Designing a minibinder against a bacterial anti-anti-sigma factor

How can a small protein cover an exposed greasy patch while satisfying the charged side chains around it? That is the problem posed by this mostly helical site on a bacterial anti-anti-sigma factor. Every structure and binding outcome here comes from a prediction model, and none from an assay.

Target: MNKITVARVSGYDAAITRAANADVHVIGAEGELDERAVTALGDEIVGLACAGKQNIVLDLSAVFHLDYRAVRLLAARAAFLRQGGGDLKLCGLSNYLKAIVRASGLWDRFDIHEDVESAASAFAFDRLLE

Starting binder: DLEKPSNKFLDIIIRYAKQAEEDGDEDLRYIAESSLRALRKEARKNADRFSPEFREKLRRHGALD

Co-folded model of the target and the binder:
Amino acid sequence: MNKITVARVSGYDAAITRAANADVHVIGAEGELDERAVTALGDEIVGLACAGKQNIVLDLSAVFHLDYRAVRLLAARAAFLRQGGGDLKLCGLSNYLKAIVRASGLWDRFDIHEDVESAASAFAFDRLLE
Amino acid sequence: DLEKPSNKFLDIIIRYAKQAEEDGDEDLRYIAESSLRALRKEARKNADRFSPEFREKLRRHGALD
């Protein structure tokens, strides 16, 4: 089974994000991210955004491959959320996935972190500097 | 709290659709079209969250059935 499955969406609860009123949500994905998977992620992202949940962490720790179009579409999704005052921050990328993102030329389009805690803390930090 | 985030993102999506058309950006067009589709789904599922003004705006931009 080499299709990407959009896993769970959950709120992230930590002292620093509560203090900053950052209201962070985590989407977990697994398998291979292709256009279909990014479409499913897009449905989740729009649903969250409509509910005012625009600070989103995409956890890629169970993702084994990104095709190049998936990288381009994810960059467009991050830009979409940023226009609304949020972001799509990425975390959990293997060295292989990092190489794919760098080869795409789109590394600088993303805010990339090692894990969910780091990405969520970055939202809190962004909020406090505003 | 019902429609502010939805209107904001609808405006962003409409701007993306215009930009995609101007630039010939297939990926941006895909994002705009799929986002409009997702908004229609949300408006149907959670109609109480969406004002008549929002629904009319969505319809005017070719996103409603």

Replacements are always in the binder. Each variant is compared with the parent sequence, the best design so far.

1. Pro5, in helix 1, touches the target's Cys50 and Gly52, while Ser35, in helix 2, hydrogen-bonds to its Arg77. What do Pro5→Ser and Ser35→Asn do to affinity? Prediction: They raise it greatly, and both are kept. Ser5 retains Cys50, and Asn35 holds Arg77 while also reaching the target's Phe80. That extra packing may help, though either replacement could be responsible.

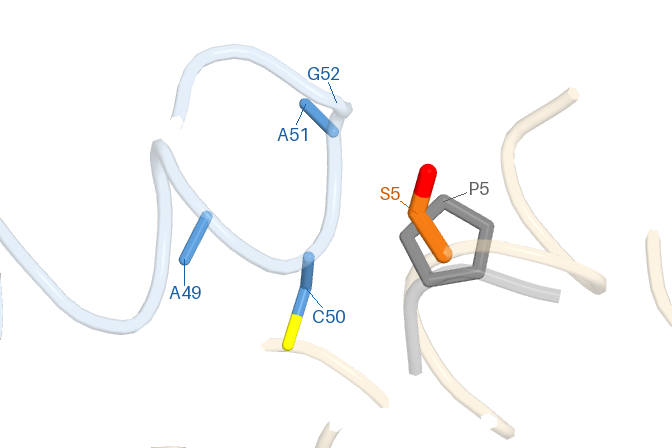
Pro5→Ser near Cys50 and Gly52, with the old side chain gray, the new one orange and target residues blue. Throughout, dashed lines are the polar contacts of just the one model drawn; some don't hold up in repeat predictions, and the text doesn't count them.

2. Ser6 hydrogen-bonds to the target's Cys50 backbone, and Glu42 rests against its Gly47. Do Ser6→Glu and Glu42→Gln help or harm binding? Prediction: They harm it. Gln42 keeps its contact, while Glu6 touches Cys50 without the bond. Glutamate may be too long here.

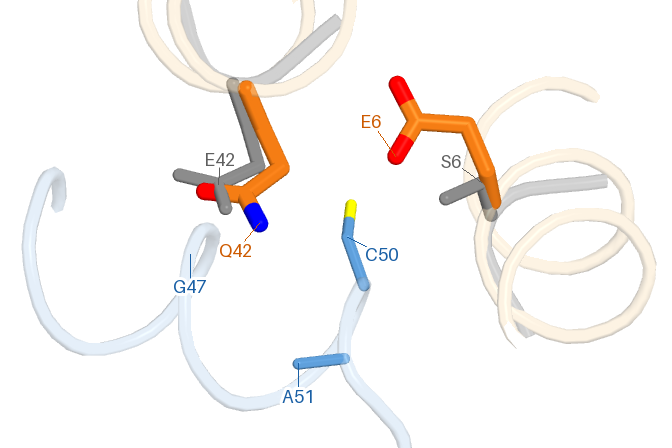
Ser6→Glu and Glu42→Gln near the target's Gly47, Cys50 and Ala51.

3. Leu2 touches the target's Ala51, and Ser5 its Cys50. How would Leu2→Pro and Ser5→Glu change the interaction? Prediction: They would weaken it sharply. Glu5 gains a hydrogen bond to the target's Gln54, but Pro2 only grazes Cys50, and the binder's Phe9 and Leu39 each lose a contact. Hydrophobic packing probably suffers.

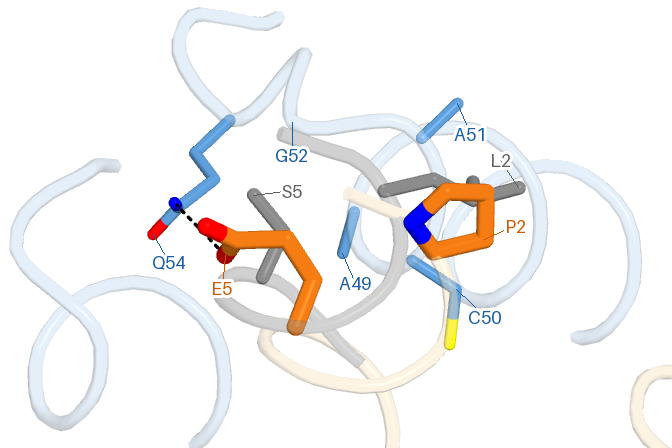
Leu2→Pro and Ser5→Glu near the target's Cys50, Gly52 and Gln54.

4. Asn35 meets the target's Arg77 and Phe80, and Leu39 its Cys50. What do Asn35→Asp and Leu39→His do to affinity? Prediction: They reduce it. Asp35 forms a salt bridge with Arg77 but leaves Phe80, while His39 still touches Cys50. Greater polarity may suit this greasy patch poorly.

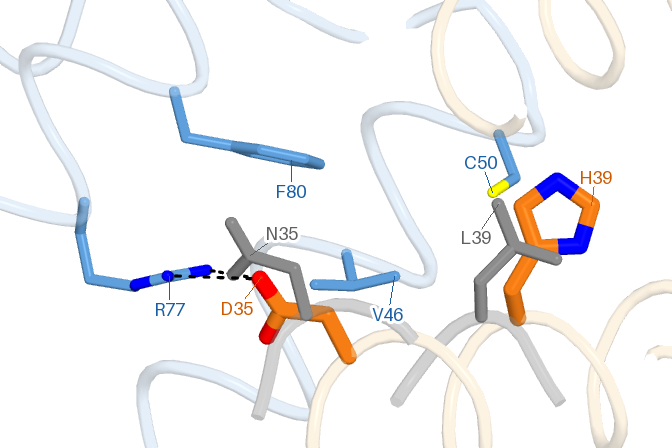
Asn35→Asp and Leu39→His near the target's Cys50, Arg77 and Phe80.

5. In helix 2, Ser34 hydrogen-bonds to the target's Arg77, and Lys41 has no lasting partner. Do Ser34→Trp and Lys41→Tyr help or harm? Prediction: They harm binding badly. No reliable bound arrangement emerges, so crowding by the new rings is only a guess.

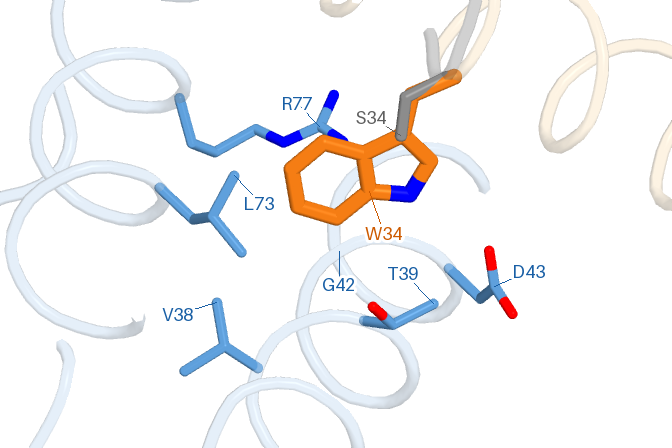
Ser34→Trp near the target's Thr39, Leu73 and Arg77.

6. Ser5 touches the target's Cys50, and Tyr30, in helix 2, its Leu73. How would Ser5→Asp and Tyr30→Gly change the interaction? Prediction: They would weaken it. Asp5 gains a hydrogen bond to the target's Gly52 backbone, but Gly30 makes no stable contact. Glycine removes a packing surface and may loosen the helix.

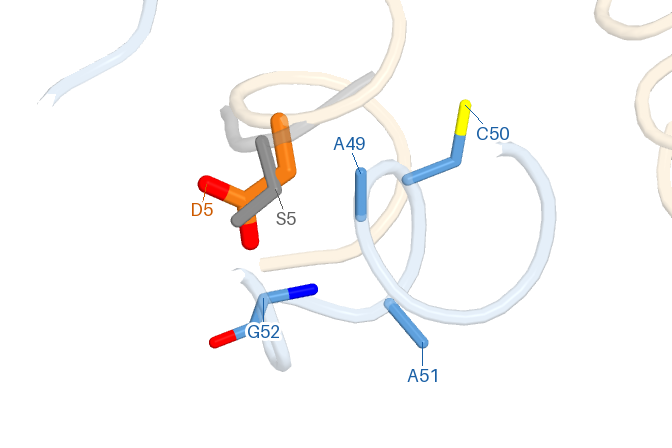
Ser5→Asp near the target's Cys50 and Gly52.

7. Asp25 sits in a loop, without a consistent target contact. What does Asp25→Ser do to affinity? Prediction: It reduces it. Ser25 finds no partner either, and the contacts do not explain the loss.

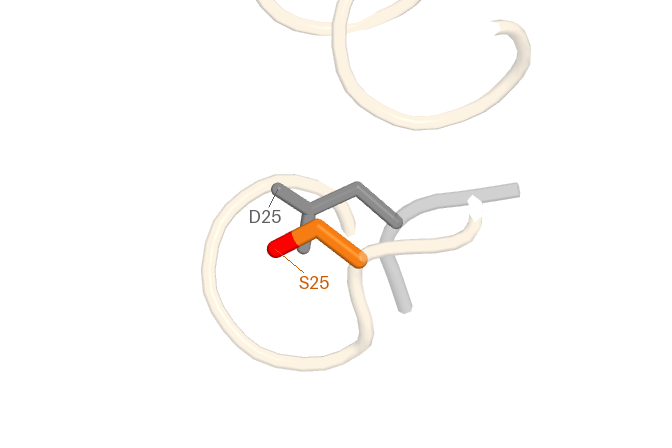
Asp25→Ser, with no target residue close enough to show.

8. Asp27, in helix 2, just brushes the target's Arg72. Does Asp27→Val help or harm binding? Prediction: Neither, really, and the parent sequence stays. Val27 lies against Arg72, perhaps trading weak charge attraction for modest packing.

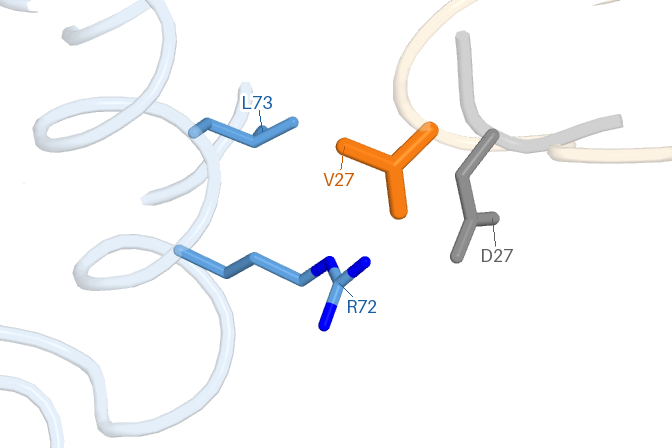
Asp27→Val near the target's Arg72 and Leu73.

9. Ser6 still hydrogen-bonds to the target's Cys50 backbone. How would Ser6→Trp alone change the interaction? Prediction: It would weaken it. Trp6 leans on Cys50 without the bond, and the binder's Phe9 exchanges the target's Leu81 for Cys50. The bulky ring may disturb its neighbor's fit.

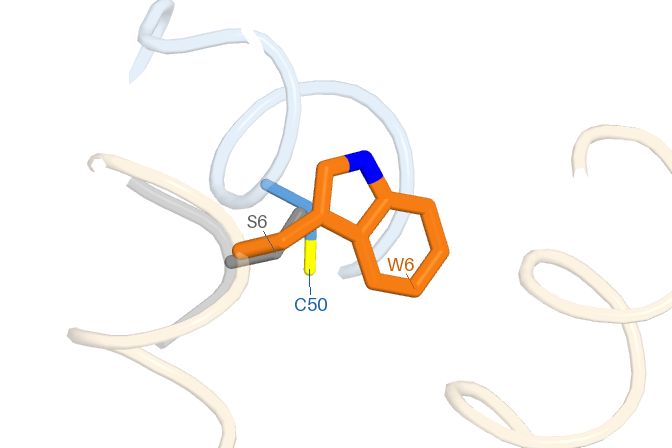
Ser6→Trp beside the target's Cys50.

10. Ser34 and Asn35 both hydrogen-bond to the target's Arg77, and Asn35 also touches its Phe80. What do Ser34→Tyr and Asn35→Arg do to affinity? Prediction: They reduce it greatly. The model cannot place this variant with confidence. Added bulk and a positive charge facing Arg77 are plausible causes.

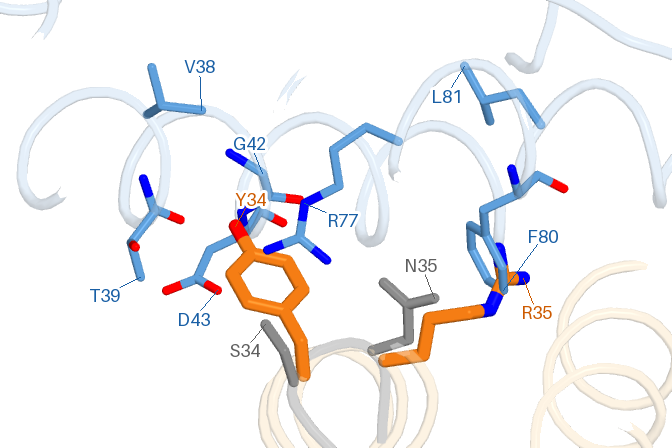
Ser34→Tyr and Asn35→Arg near the target's Arg77 and Phe80, with the variant laid onto the earlier design's pose.

11. In helix 1, Ser6 bonds to the target's Cys50 backbone, while Asp23 has no regular partner. Do Ser6→Thr and Asp23→Glu help or harm? Prediction: They help binding, and both join the parent sequence. Thr6 packs against Cys50 without the bond, suggesting that small size matters more. Glu23 remains unpaired, but the binder's Glu26 and Asp27 gain salt bridges to the target's Arg72 and Arg109, respectively. Neither replacement can take sole credit.

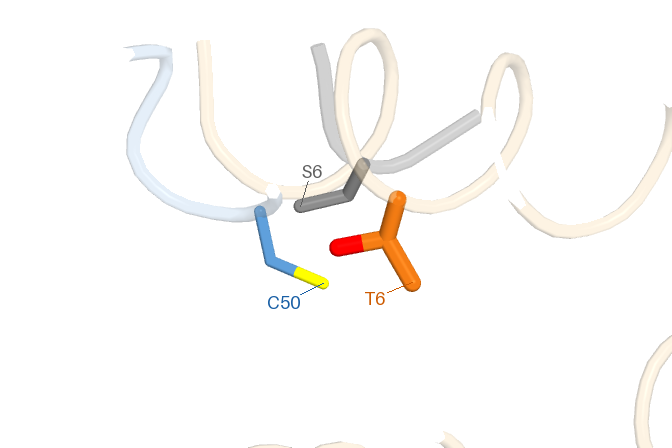
Ser6→Thr beside the target's Cys50.

12. In helix 2, Ile31 touches the target's Ala76 and Ala79, and Ala38 its Val46. How would Ile31→Val and Ala38→Leu change the interaction? Prediction: They would weaken it severely. Val31 exchanges Ala79 for the target's Phe80, and Leu38 also reaches its Gly42. The binder's Lys8 loses a hydrogen bond and Glu26 its salt bridge, so leucine may be wedging the helices out of position.

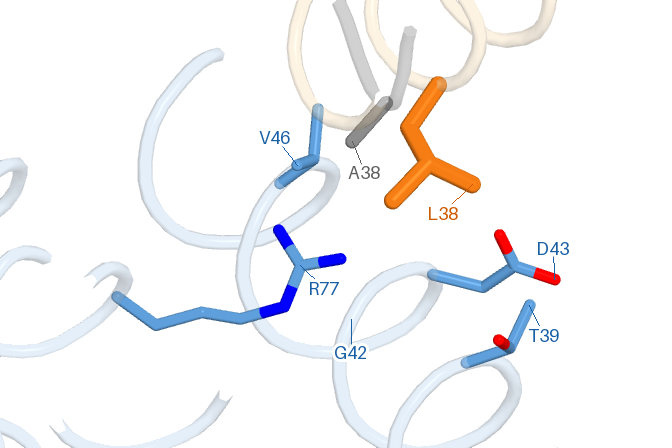
Ala38→Leu near the target's Gly42, Asp43 and Val46.

13. Asp27 now pairs with the target's Arg72 and Arg109, and Ser34 bonds to its Arg77. What do Asp27→Phe and Ser34→Asn do to affinity? Prediction: They reduce it steeply. Asn34 keeps the bond, and Phe27 meets the target's Arg72 and Leu106, but the salt bridges from binder positions 26 and 27 vanish. That loss may matter, although valine was tolerated before those bridges formed; Asn34 may also be too large.

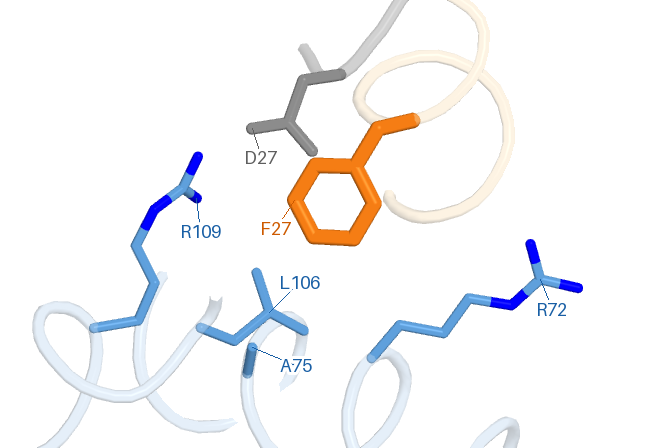
Asp27→Phe near the target's Arg72, Leu106 and Arg109.

14. Lys8, in helix 1, hydrogen-bonds to the target's Gln54 and Gly84 backbone, and Glu26 pairs with its Arg72. Do Lys8→Gln and Glu26→Asp help or harm? Prediction: They harm binding. Gln8 loses both partners, and Asp26 scarcely reaches Arg72. Both side chains are probably too short.

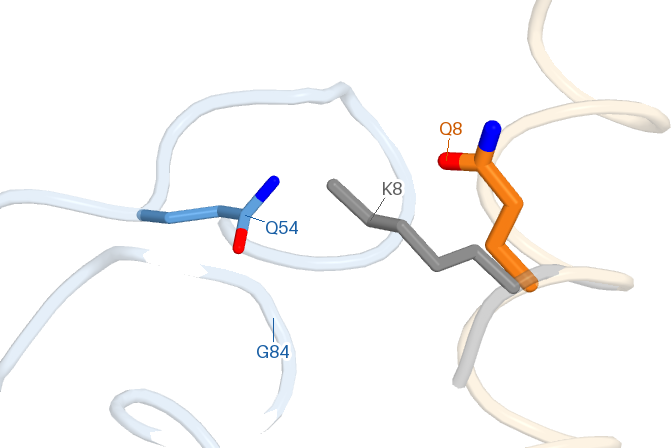
Lys8→Gln near the target's Gln54 and Gly84.

15. Ile13, in helix 1, rests on the target's Phe80, and Asp27 bridges its Arg72 and Arg109. How would Ile13→Tyr and Asp27→Glu change the interaction? Prediction: They would weaken it greatly. Tyr13 hardly meets Phe80, Glu27 swaps Arg109 for the target's Arg69, and the binder's Glu26 loses its bridge. Similar chemistry with a different shape apparently shifts the fit.

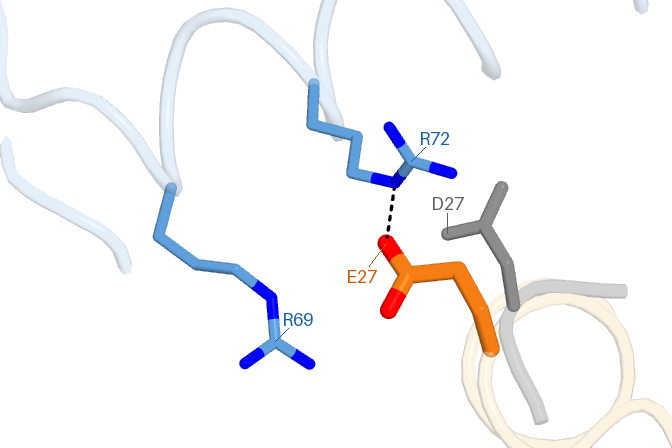
Asp27→Glu near the target's Arg69 and Arg72, with the old binder laid onto the new pose.

16. Ile12, in helix 1, touches the target's Gln83, and Ala38 its Val46. What do Ile12→Leu and Ala38→Asp do to affinity? Prediction: They reduce it drastically. Leu12 adds the target's Phe80 and Gly84, but Asp38 sits close to the like charge of the target's Asp43, despite bonding to its backbone. Binder positions 2, 5 and 6 all leave Cys50. Crowding and repulsion are likely contributors.

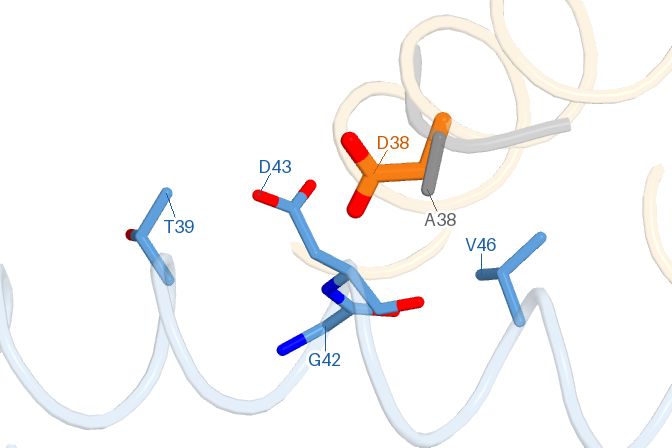
Ala38→Asp near the target's Asp43 and Val46, with the old binder laid onto the new pose.

17. Asp11, in helix 1, has no persistent target contact. Does Asp11→Asn help or harm binding? Prediction: It helps, and is kept. Asn11 is also unpaired, but the binder's Ile12 regains the target's Phe80 and Tyr16 bonds to the target's Ala79 backbone, while Ser34 loses its bond to Arg77. The benefit seems indirect.

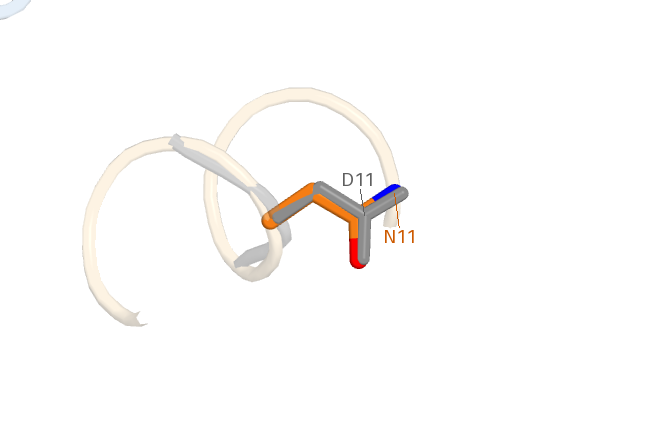
Asp11→Asn, with no target residue close enough to show.

18. Glu42, in helix 2, lies against the target's Gly47 and Cys50. How would Glu42→Asp change the interaction? Prediction: It likely wouldn't, and the parent sequence stays. Asp42 only skims both residues, while the binder's Ser34 regains its bond to the target's Arg77. These changes may cancel.

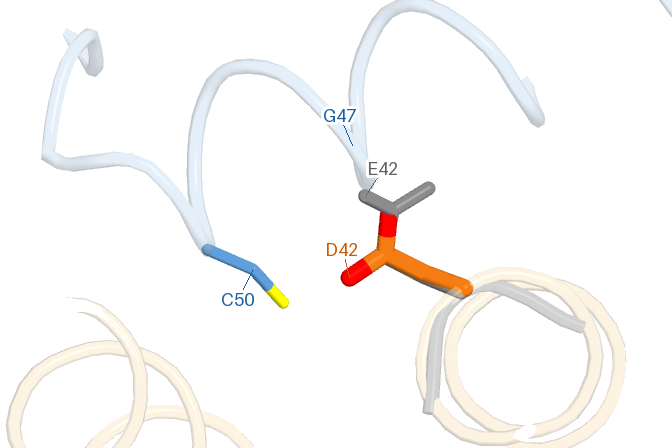
Glu42→Asp near the target's Gly47 and Cys50.

The best design is variant 17, carrying Pro5→Ser, Ser6→Thr, Asp11→Asn, Asp23→Glu and Ser35→Asn. Its interface is modelled with confidence, and it is predicted to bind far better than the starting binder.

Final binder: DLEKSTNKFLNIIIRYAKQAEEEGDEDLRYIAESNLRALRKEARKNADRFSPEFREKLRRHGALD

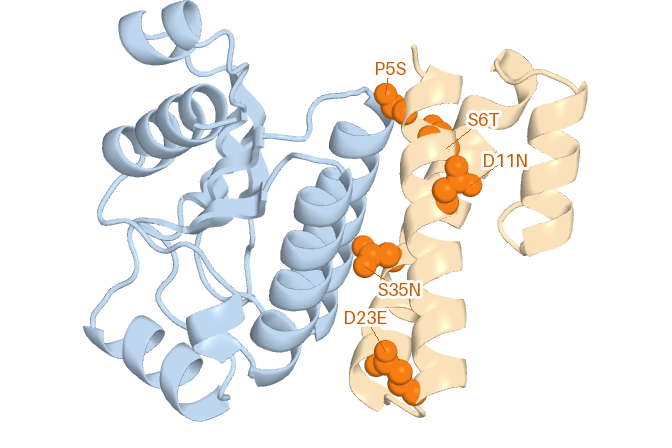
The final complex, with the target pale blue, the binder pale orange and side chains that differ from the start as orange spheres.

What does this target want? The predictions favor a hydrophobic center, with the binder's Phe9, Ile12 and Ile13 on the target's Phe80, Tyr30 and Ile31 on its Ala76, and Leu39 on its Cys50. They favor small side chains at binder positions 5, 6, 34 and 38, and a neutral asparagine at 35 that meets both Arg77 and Phe80 of the target. At the edges, the binder's Lys8 reaches the target's Gln54 and Gly84, while Glu26 and Asp27 face its arginines.

The predictions disfavor bulk at the small positions, an acid at binder position 38 beside the target's Asp43, and shorter side chains at 8 and 26, though most of this evidence comes from paired replacements. Residues without target contacts also deserve care, since single replacements at binder positions 11 and 25 shift predicted binding in opposite directions.